Mutating a minibinder against a MarR family regulator

The surface this minibinder covers is mostly helical, with a stretch of small and branched hydrophobic side chains flanked by arginines and acidic residues. It belongs to a MarR family winged helix-turn-helix transcriptional regulator from Nocardioides panacihumi.

Target sequence: MDTHTTDAAADAFITASRALVGMAIRSIDTVAETITVAQHRVLVLLAARGPQTIGDVAAELAVNPSNATRHCERLSRLGLVAKQRSASDARIVEVSLSRDGKLLLDTVTDARRREVRAVLDRMGSRRAAEVTQALSAFSQAAREVEDAHWATTPW

Starting binder, 75 residues: MSLAQRKNKKLMKLLMNTDIKLSDGVEIIIKELEEEARKRGLDVDEEVDPFFIFLGFGIAWLSGEEEYKPFVIGN

Backbone model:
């Protein structure tokens, strides 16, 4: 039905997306010259899922194994990941987020949080609370399955 | 798979299999979206809203947001 494309709520989310894009771009600027796109995605994966094998990285990020190896090797040389043998099979090398890797990711996250907080402060506490409830409902609907592990893991 | 999902798959493949700096990734996403809009006859200067929705997903992904499977292409 064509009427669903003119829904006022959809228009409101579209409008808000412009502000969100701006915040995301500015947060990227904080680390933009330090790492590649692929390197950043590896760090994000490790932060969300914990230690991963090279095969896990390749599969999760949809890159071939030789590129996954190269990304992880370069990150190791930068001190942003650590390589270690798997506890369950010493022949398997796992990659995990280092302290410096976590700090780099936190720089991006903190910059974005500051931007969001500034907007929420302009809205006032009552309206900010209403936004939290609505956005939580939207996020739940947009994702059929949400990893409860991710939602409860601050690191 | 939707057209948006196929576009995301192509763009992610480019960004993940080359040594593109994070700063350059933003410009590449913008350029790819502008090119696609022109191919579809959309005037980006006048029809900004649809452009920004698609850009928003790409930029959120670049900024470290973990996208859940609705927009991730099957491997």
């Amino acid at each position: 039905m064509d009427t669903h494309t003119t829904d006022a709520a959809a228009d409101a989310f579209i409008t808000a997306s412009r502000a969100l894009v701006g915040m995301a771009i500015r947060s990227i600027d904080t680390v933009a010259e330090t790492i590649t796109v692929a390197q950043h995605r590896v760090l994000v994966l490790l932060a969300a899922r914990g230690p991963q094998t090279i095969g896990d990285v390749a599969a999760e990020l949809a890159v071939n194994p030789s590129n996954a190896t190269r990304h992880c090797e370069r990150l190791s040389r930068l001190g942003l990941v650590a390589k270690q043998r798997s506890a369950s099979d010493a022949r398997i090398v796992e990659v995990s987020l280092s302290r410096d890797g976590k700090l780099l990711l936190d720089t991006v996250t903190d910059a974005r949080r500051r931007e969001v907080r500034a907007v929420l402060d302009r809205m006032g506490s009552r309206r900010a609370a209403e936004v939290t409830q609505a956005l939580s409902a939207f996020s739940q609907a947009a994702r059929e399955v949400e990893d409860a592990h991710w939602a409860t893991t601050p690191w | 798979m939707s057209l948006a999902q196929r576009k995301n798959k192509k763009l992610m493949k480019l960004l993940m299999n080359t040594d593109i700096k994070l700063s350059d990734g933003v410009e590449i996403i913008i350029k790819e979206l502008e090119e696609e809009a022109r191919k579809r006859g959309l005037d980006v200067d006048e029809e900004v809203d649809p452009f920004f929705i698609f850009l928003g997903f790409g930029i959120a992904w670049l900024s470290g947001e973990e996208e859940y499977k609705p927009f991730v292409i099957g491997n």

All structures here are computed, and every change in binding is a prediction rather than a measurement. Each trial applies one or more mutations to the parent sequence, meaning the best design so far, and is judged against it. Mutations always refer to the binder.

Trial 1 combines S63D and G74S, and the model finds the result more likely to bind. Binder S63, in helix 3, lies against target I28 and hydrogen bonds to target R112. Aspartate turns that bond into a salt bridge, a natural pairing for arginine. Loop position 74 makes no lasting contact with either side chain. The charge pair is the probable source of the gain, though the mutations are not tested apart. Both enter the parent sequence.

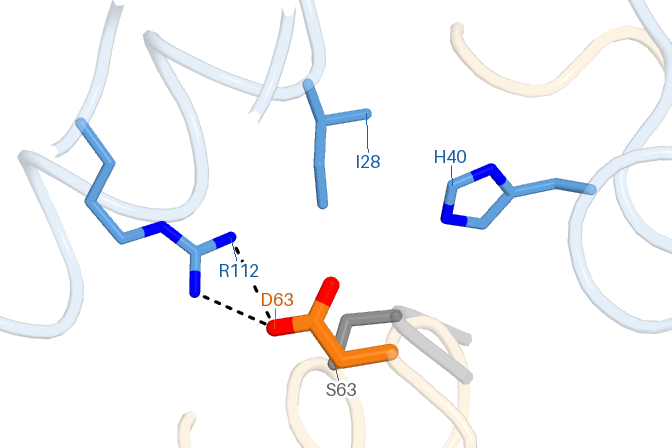
S63D near target I28, H40 and R112, with the old binder overlaid on the new pose, the old side chain gray, the new one orange and target residues blue. In every panel, a dashed line is a polar contact in that particular model; the discussion ignores those that don't recur across predictions.

Trial 2, D49T, makes the binder far more likely to bind, by the model. In helix 3, D49 touches target I14 and forms a salt bridge with target R18, whereas threonine offers R18 only a hydrogen bond. The binder also shifts, bringing its M16, D19 and K21 against target V37, T36 and D29, respectively, while some older contacts lapse. Giving up a salt bridge may pay here because it allows a better overall fit. D49T is carried forward.

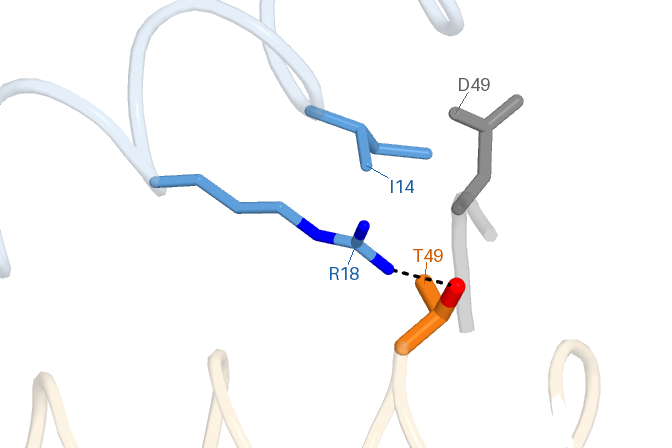
D49T beside target I14 and R18, with the old binder overlaid on the new pose.

In trial 3, L22Y, I28K and E66D together leave the design far less likely to bind in the model. In the parent sequence, L22 in helix 2 rests on target I25 and I28, and E66 in helix 4 pairs with target R41 and R49. The binder's own I28 has no regular contact with the target. The variant cannot be placed reliably, so its contacts are unknown and no single mutation can be blamed.

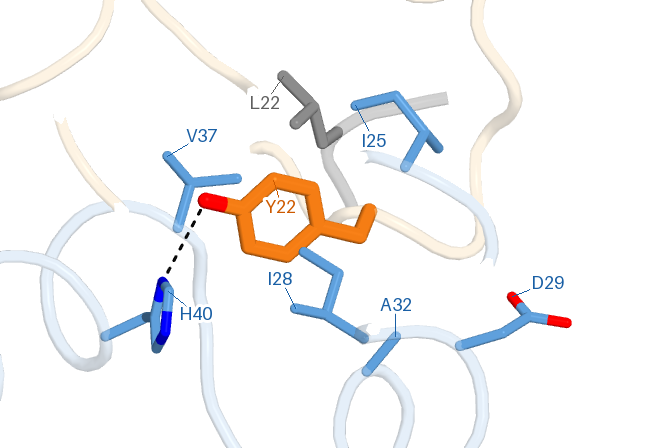
L22Y with target I25, I28, D29, A32, V37 and H40.

Trial 4 tests K21Q, and the predicted likelihood of binding falls sharply. The binder's loop lysine lies along target D29 and A32, while glutamine only grazes the stretch from A32 to V37. The binder moves, and its M16 and D19 lose their hold on target V37 and T36. A long, positive side chain near the acidic D29 may help keep this loop in place.

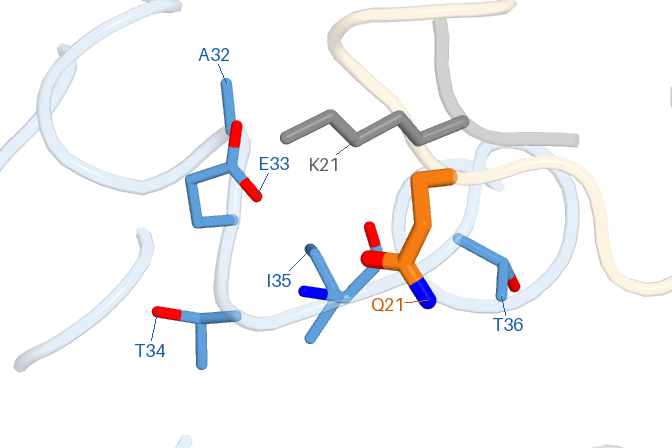
K21Q near target A32 through T36, with the old binder overlaid on the new pose.

Trial 5 takes L22Y alone, which the model rates far less likely to bind. Leucine sits on target I25 and I28, with a backbone hydrogen bond to D29. Tyrosine keeps I28 but moves over to V31, I35 and H40, bonding to the backbone of I35. The three contacts gained in trial 2 by binder M16, D19 and K21 disappear. In this sequence, the larger ring seems to fit only by displacing the binder.

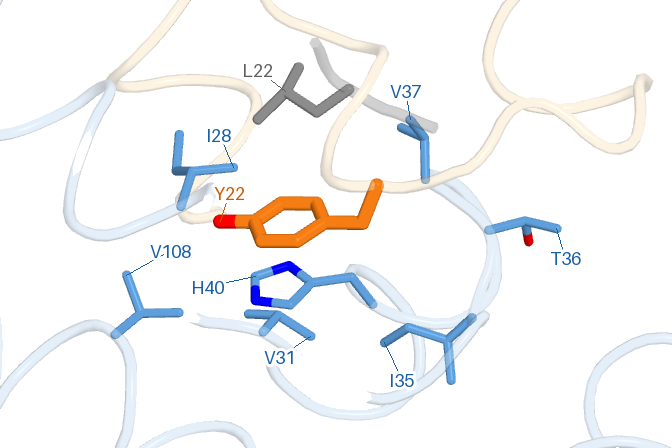
L22Y among target I28, V31, I35, V37 and H40, with the old binder overlaid on the new pose.

Trial 6 pairs L22Y with E66D, and this variant too is predicted to be far less likely to bind than the parent sequence. Binder Y22 again settles on target I28, I35 and H40, and the same three contacts are lost. The shorter acid at binder position 66 keeps the salt bridge to target R41 but not the one to R49.

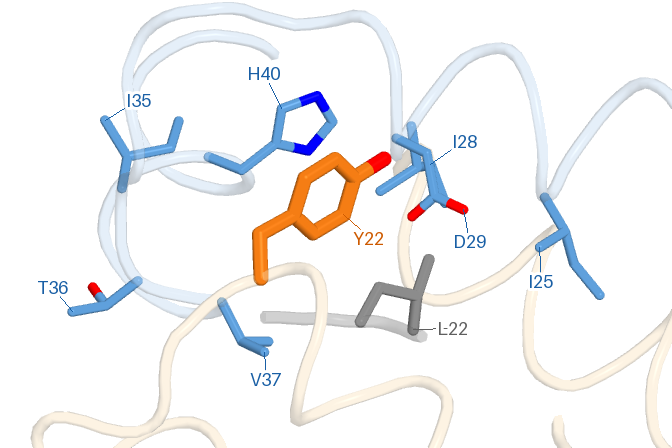
L22Y with target I25, I28, D29, I35 and H40.

With L22Y, P50R and E66D, trial 7 is more likely to bind, by the model. Binder Y22 now holds leucine's contacts with target I25, I28 and D29 and adds V37. Binder D66 reaches both target arginines, as glutamate did.

The only difference from trial 6 is P50R, so it accounts for the recovery, yet neither proline nor arginine makes steady contact with the target. Proline lacks the backbone NH that a helix uses for hydrogen bonding, and replacing it may let helix 3 settle in a way that accommodates the tyrosine. A mutation's value can depend on residues outside the interface. All three join the parent sequence.

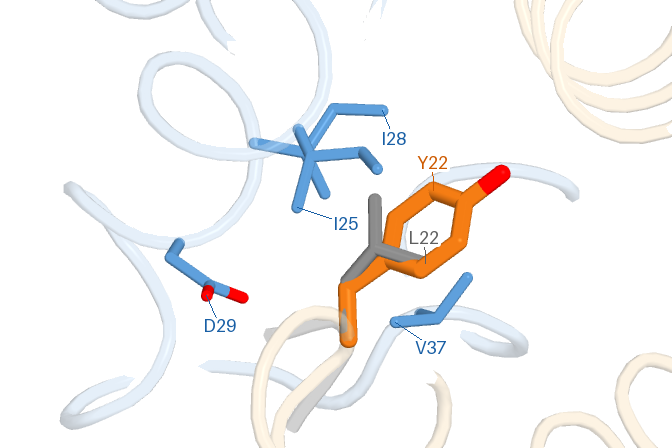
L22Y with target I25, I28, D29 and V37.

Trial 8 introduces M16E and F57D, and modelled binding becomes far less likely. Binder M16, in helix 1, nestles against target V37, A38 and L61, while F57 in helix 3 meets target W155. No dependable pose emerges for the variant. Both mutations put a charge where a hydrophobic side chain meets nonpolar partners, so either could be costly.

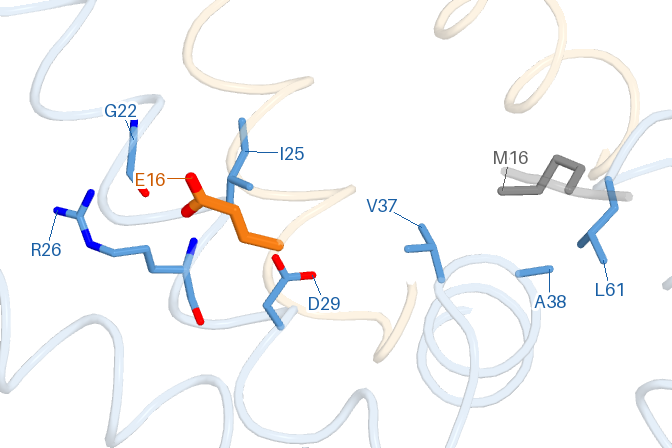
M16E near target V37, A38 and L61, with the variant overlaid on the parent's pose.

Trial 9, N17F with G64V, gives a design the model considers much less likely to bind. Binder N17 in helix 1 hydrogen bonds to target N67, and loop residue G64 just brushes target R41 and V44. Phenylalanine cannot make that side-chain bond, and valine adds bulk while restricting the backbone. With the binder's position left uncertain, these remain possible explanations only.

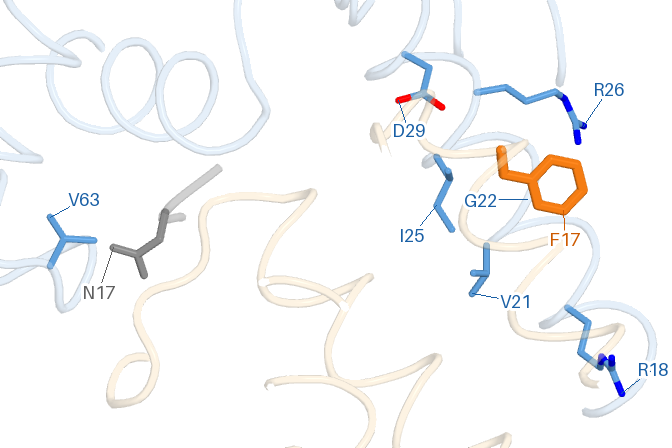
N17F near target V21, I25, R26 and V63, with the variant overlaid on the parent's pose.

In trial 10, S23Y, W61D and L62Y make binding far less likely, according to the model. Binder S23 in helix 2 hydrogen bonds to target D29. In helix 3, W61 lies against target R41 and E60, and L62 against V37 and R41. The variant has no trustworthy pose. Aspartate could be repelled by E60, and either tyrosine could crowd its site, but the effects cannot be separated.

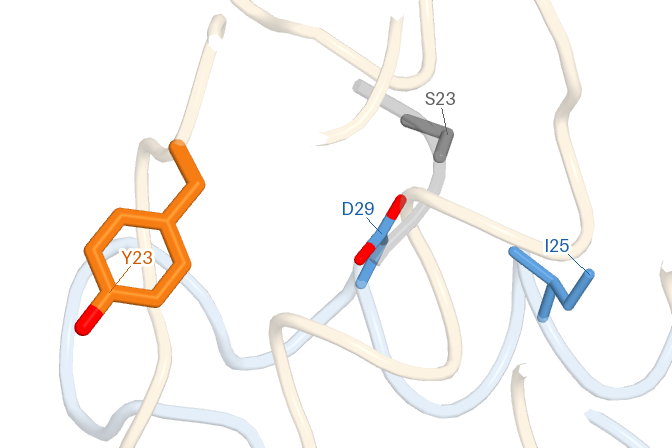
S23Y beside target I25 and D29, with the variant overlaid on the parent's pose.

Trial 11 makes D19F, Y22I and D63S, and the predicted chance of binding drops steeply. The mutations disturb three sites at once: the binder's loop contact with target T36, its ring against target I25, I28 and V37, and its salt bridge to target R112. The model finds no convincing placement, and which change matters most is unresolved.

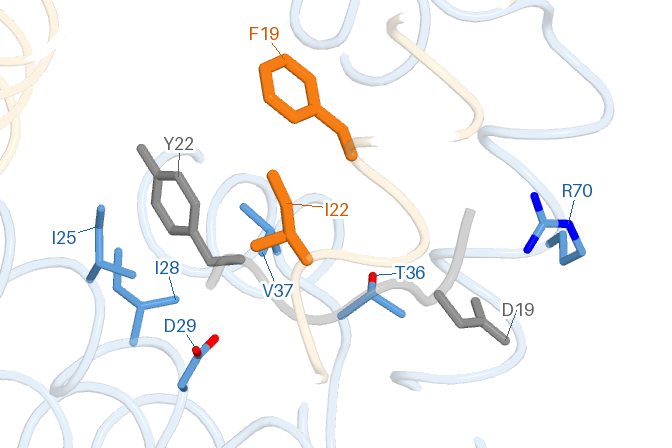
Y22I and D19F with target I25, I28, T36, V37 and R70, with the variant overlaid on the parent's pose.

Trial 12, L15I with L55E, is far less likely to bind by the model's estimate. In helix 1, isoleucine preserves leucine's contact with target V37. In helix 3, glutamate gives up leucine's contact with target V21, and the binder shifts. L55E is the stronger suspect, since valine offers a charged group nothing in return for the water it must shed, but it is not tested alone.

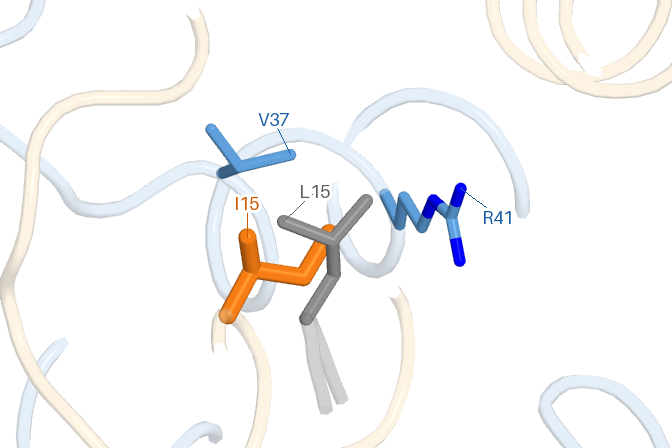
L15I beside target V37 and R41.

The single mutation of trial 13, L62F, leaves the binder far less likely to bind in the prediction. Phenylalanine touches target V37 and R41 just as leucine does, so the contacts do not explain the loss. The site may simply suit a branched aliphatic side chain better than a broad, rigid ring.

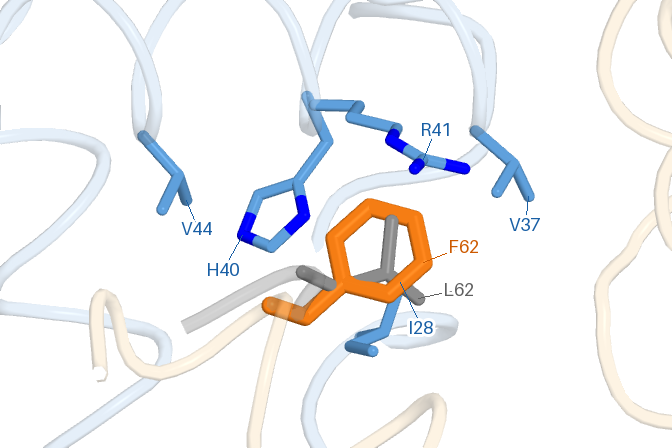
L62F among target I28, V37, H40, R41 and V44.

Trial 14 combines F54Y and L62E, and the model again judges binding far less likely. Binder position 54, in helix 3, stays off the target either way. Glutamate at 62 loses both target V37 and R41, forming no salt bridge with the arginine. As the pose changes, binder I59 leaves target V21 and A24. Together with trial 13, this suggests that position 62 needs both nonpolar character and the right shape.

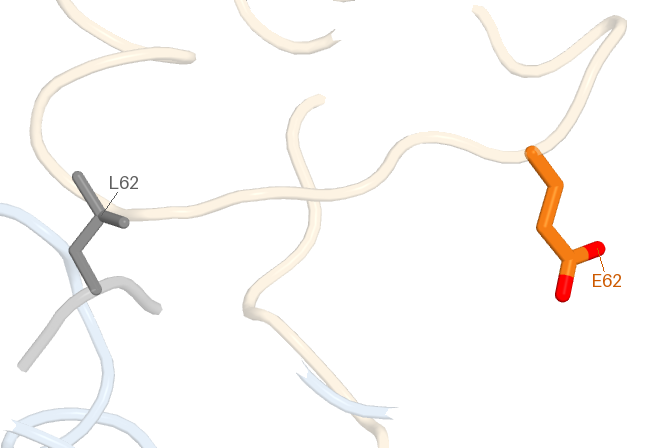
L62E, with the old binder overlaid on the new pose and no target residue near enough to draw.

After F71M and I73V in trial 15, the design is about as likely to bind as before, by the model. Binder F71 in helix 4 rests on target W150 and W155, which methionine does not engage. Loop residue I73 touches target L61 and A62, while valine only skims A62. These contacts near the binder's C-terminus appear dispensable, but with no gain the parent sequence stays as it is.

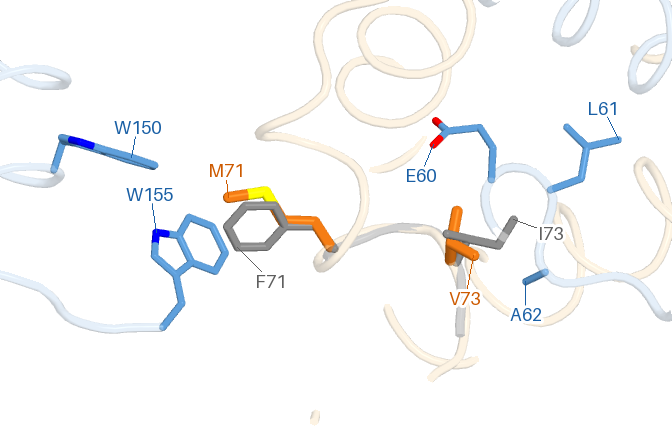
I73V and F71M with target L61, A62, W150 and W155.

Trial 16 brings M16R and K69R, making the design less likely to bind in the model. Arginine at binder position 16 keeps target L61 and the backbone bond to H71, and adds a hydrogen bond to the backbone of L61, but leaves V37 and A38. In helix 4, R69 retains lysine's bonds to the backbone of target A59 and E60 but lacks its salt bridge to E60. The lost packing and the lost charge pair could both contribute.

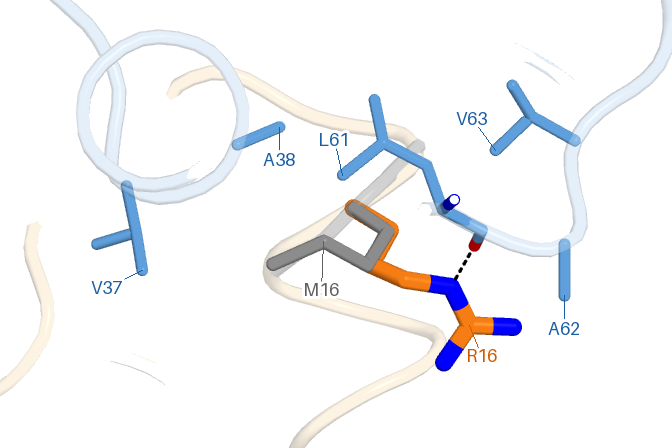
M16R with target V37, A38, L61, A62 and V63.

For trial 17, Y22L with W61Y, the prediction is that binding is much less likely. Of tyrosine's partners, binder L22 keeps only target I28. Binder Y61 still holds target R41 but loses tryptophan's packing and hydrogen bond with E60, and the pose shifts. Leucine served at position 22 in earlier parents, which casts some suspicion on W61Y, although the surrounding sequence has since changed.

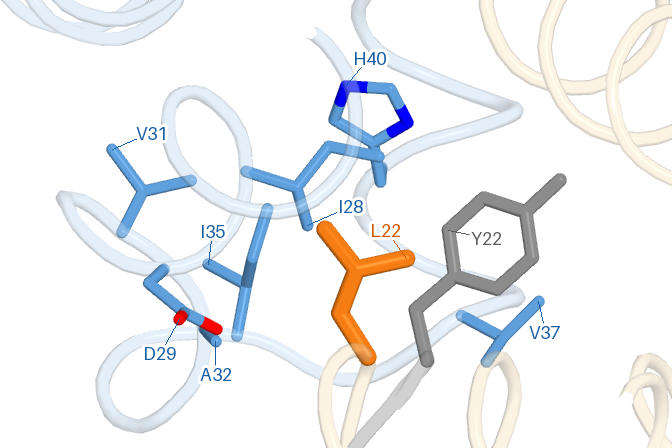
Y22L with target I28, D29, A32, V37 and H40.

Trial 18 tries D66Y and F71W, and the model rates the variant less likely to bind. Tyrosine forfeits the salt bridges to target R41 and R49, and tryptophan fails to engage target W150 and W155. Binder K69 also loses its bonds to the backbone of target A59 and E60. Since losing the contacts of position 71 is tolerated in trial 15, the missing acid is the likelier cause.

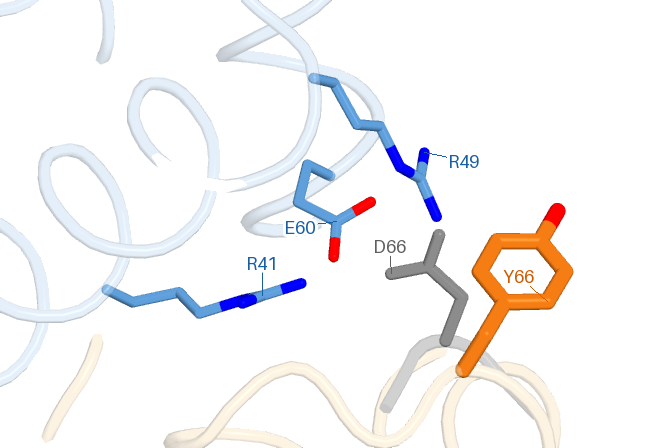
D66Y near target R41, R49 and E60.

The best design overall is that of trial 7, carrying L22Y, D49T, P50R, S63D, E66D and G74S. By the model it is far more likely to bind than the starting binder, and its interface is predicted with confidence.

Final sequence: MSLAQRKNKKLMKLLMNTDIKYSDGVEIIIKELEEEARKRGLDVDEEVTRFFIFLGFGIAWLDGEDEYKPFVISN

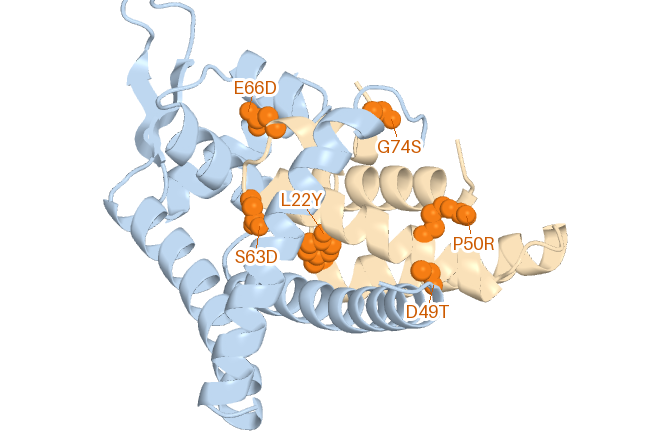
The whole final complex, with the target pale blue, the binder pale orange and side chains that differ from the start as orange spheres.

On this target, the predictions favor a well-fitted hydrophobic center. Binder L15, M16, Y22 and L62 gather around target V37, Y22 also covers I25 and I28, and F52, L55 and I59 cover V21. Leucine is the preferred residue among those tried at 62, and tyrosine succeeds at 22 only alongside P50R. Threonine is favored over aspartate at 49, even though it is not among the final design's steady contacts.

Around that center, the model favors acids at binder positions 63 and 66, facing target R112 and the R41 and R49 pair. It also favors lysine at 21 by target D29, and tryptophan at 61 and lysine at 69 by target E60. Apart from K21, these preferences rest on combined mutations and are less certain. Binder positions 71 and 73 seem more forgiving. The predictions argue against placing charges on the hydrophobic positions, against extra bulk at 62, and against removing the acid at 66.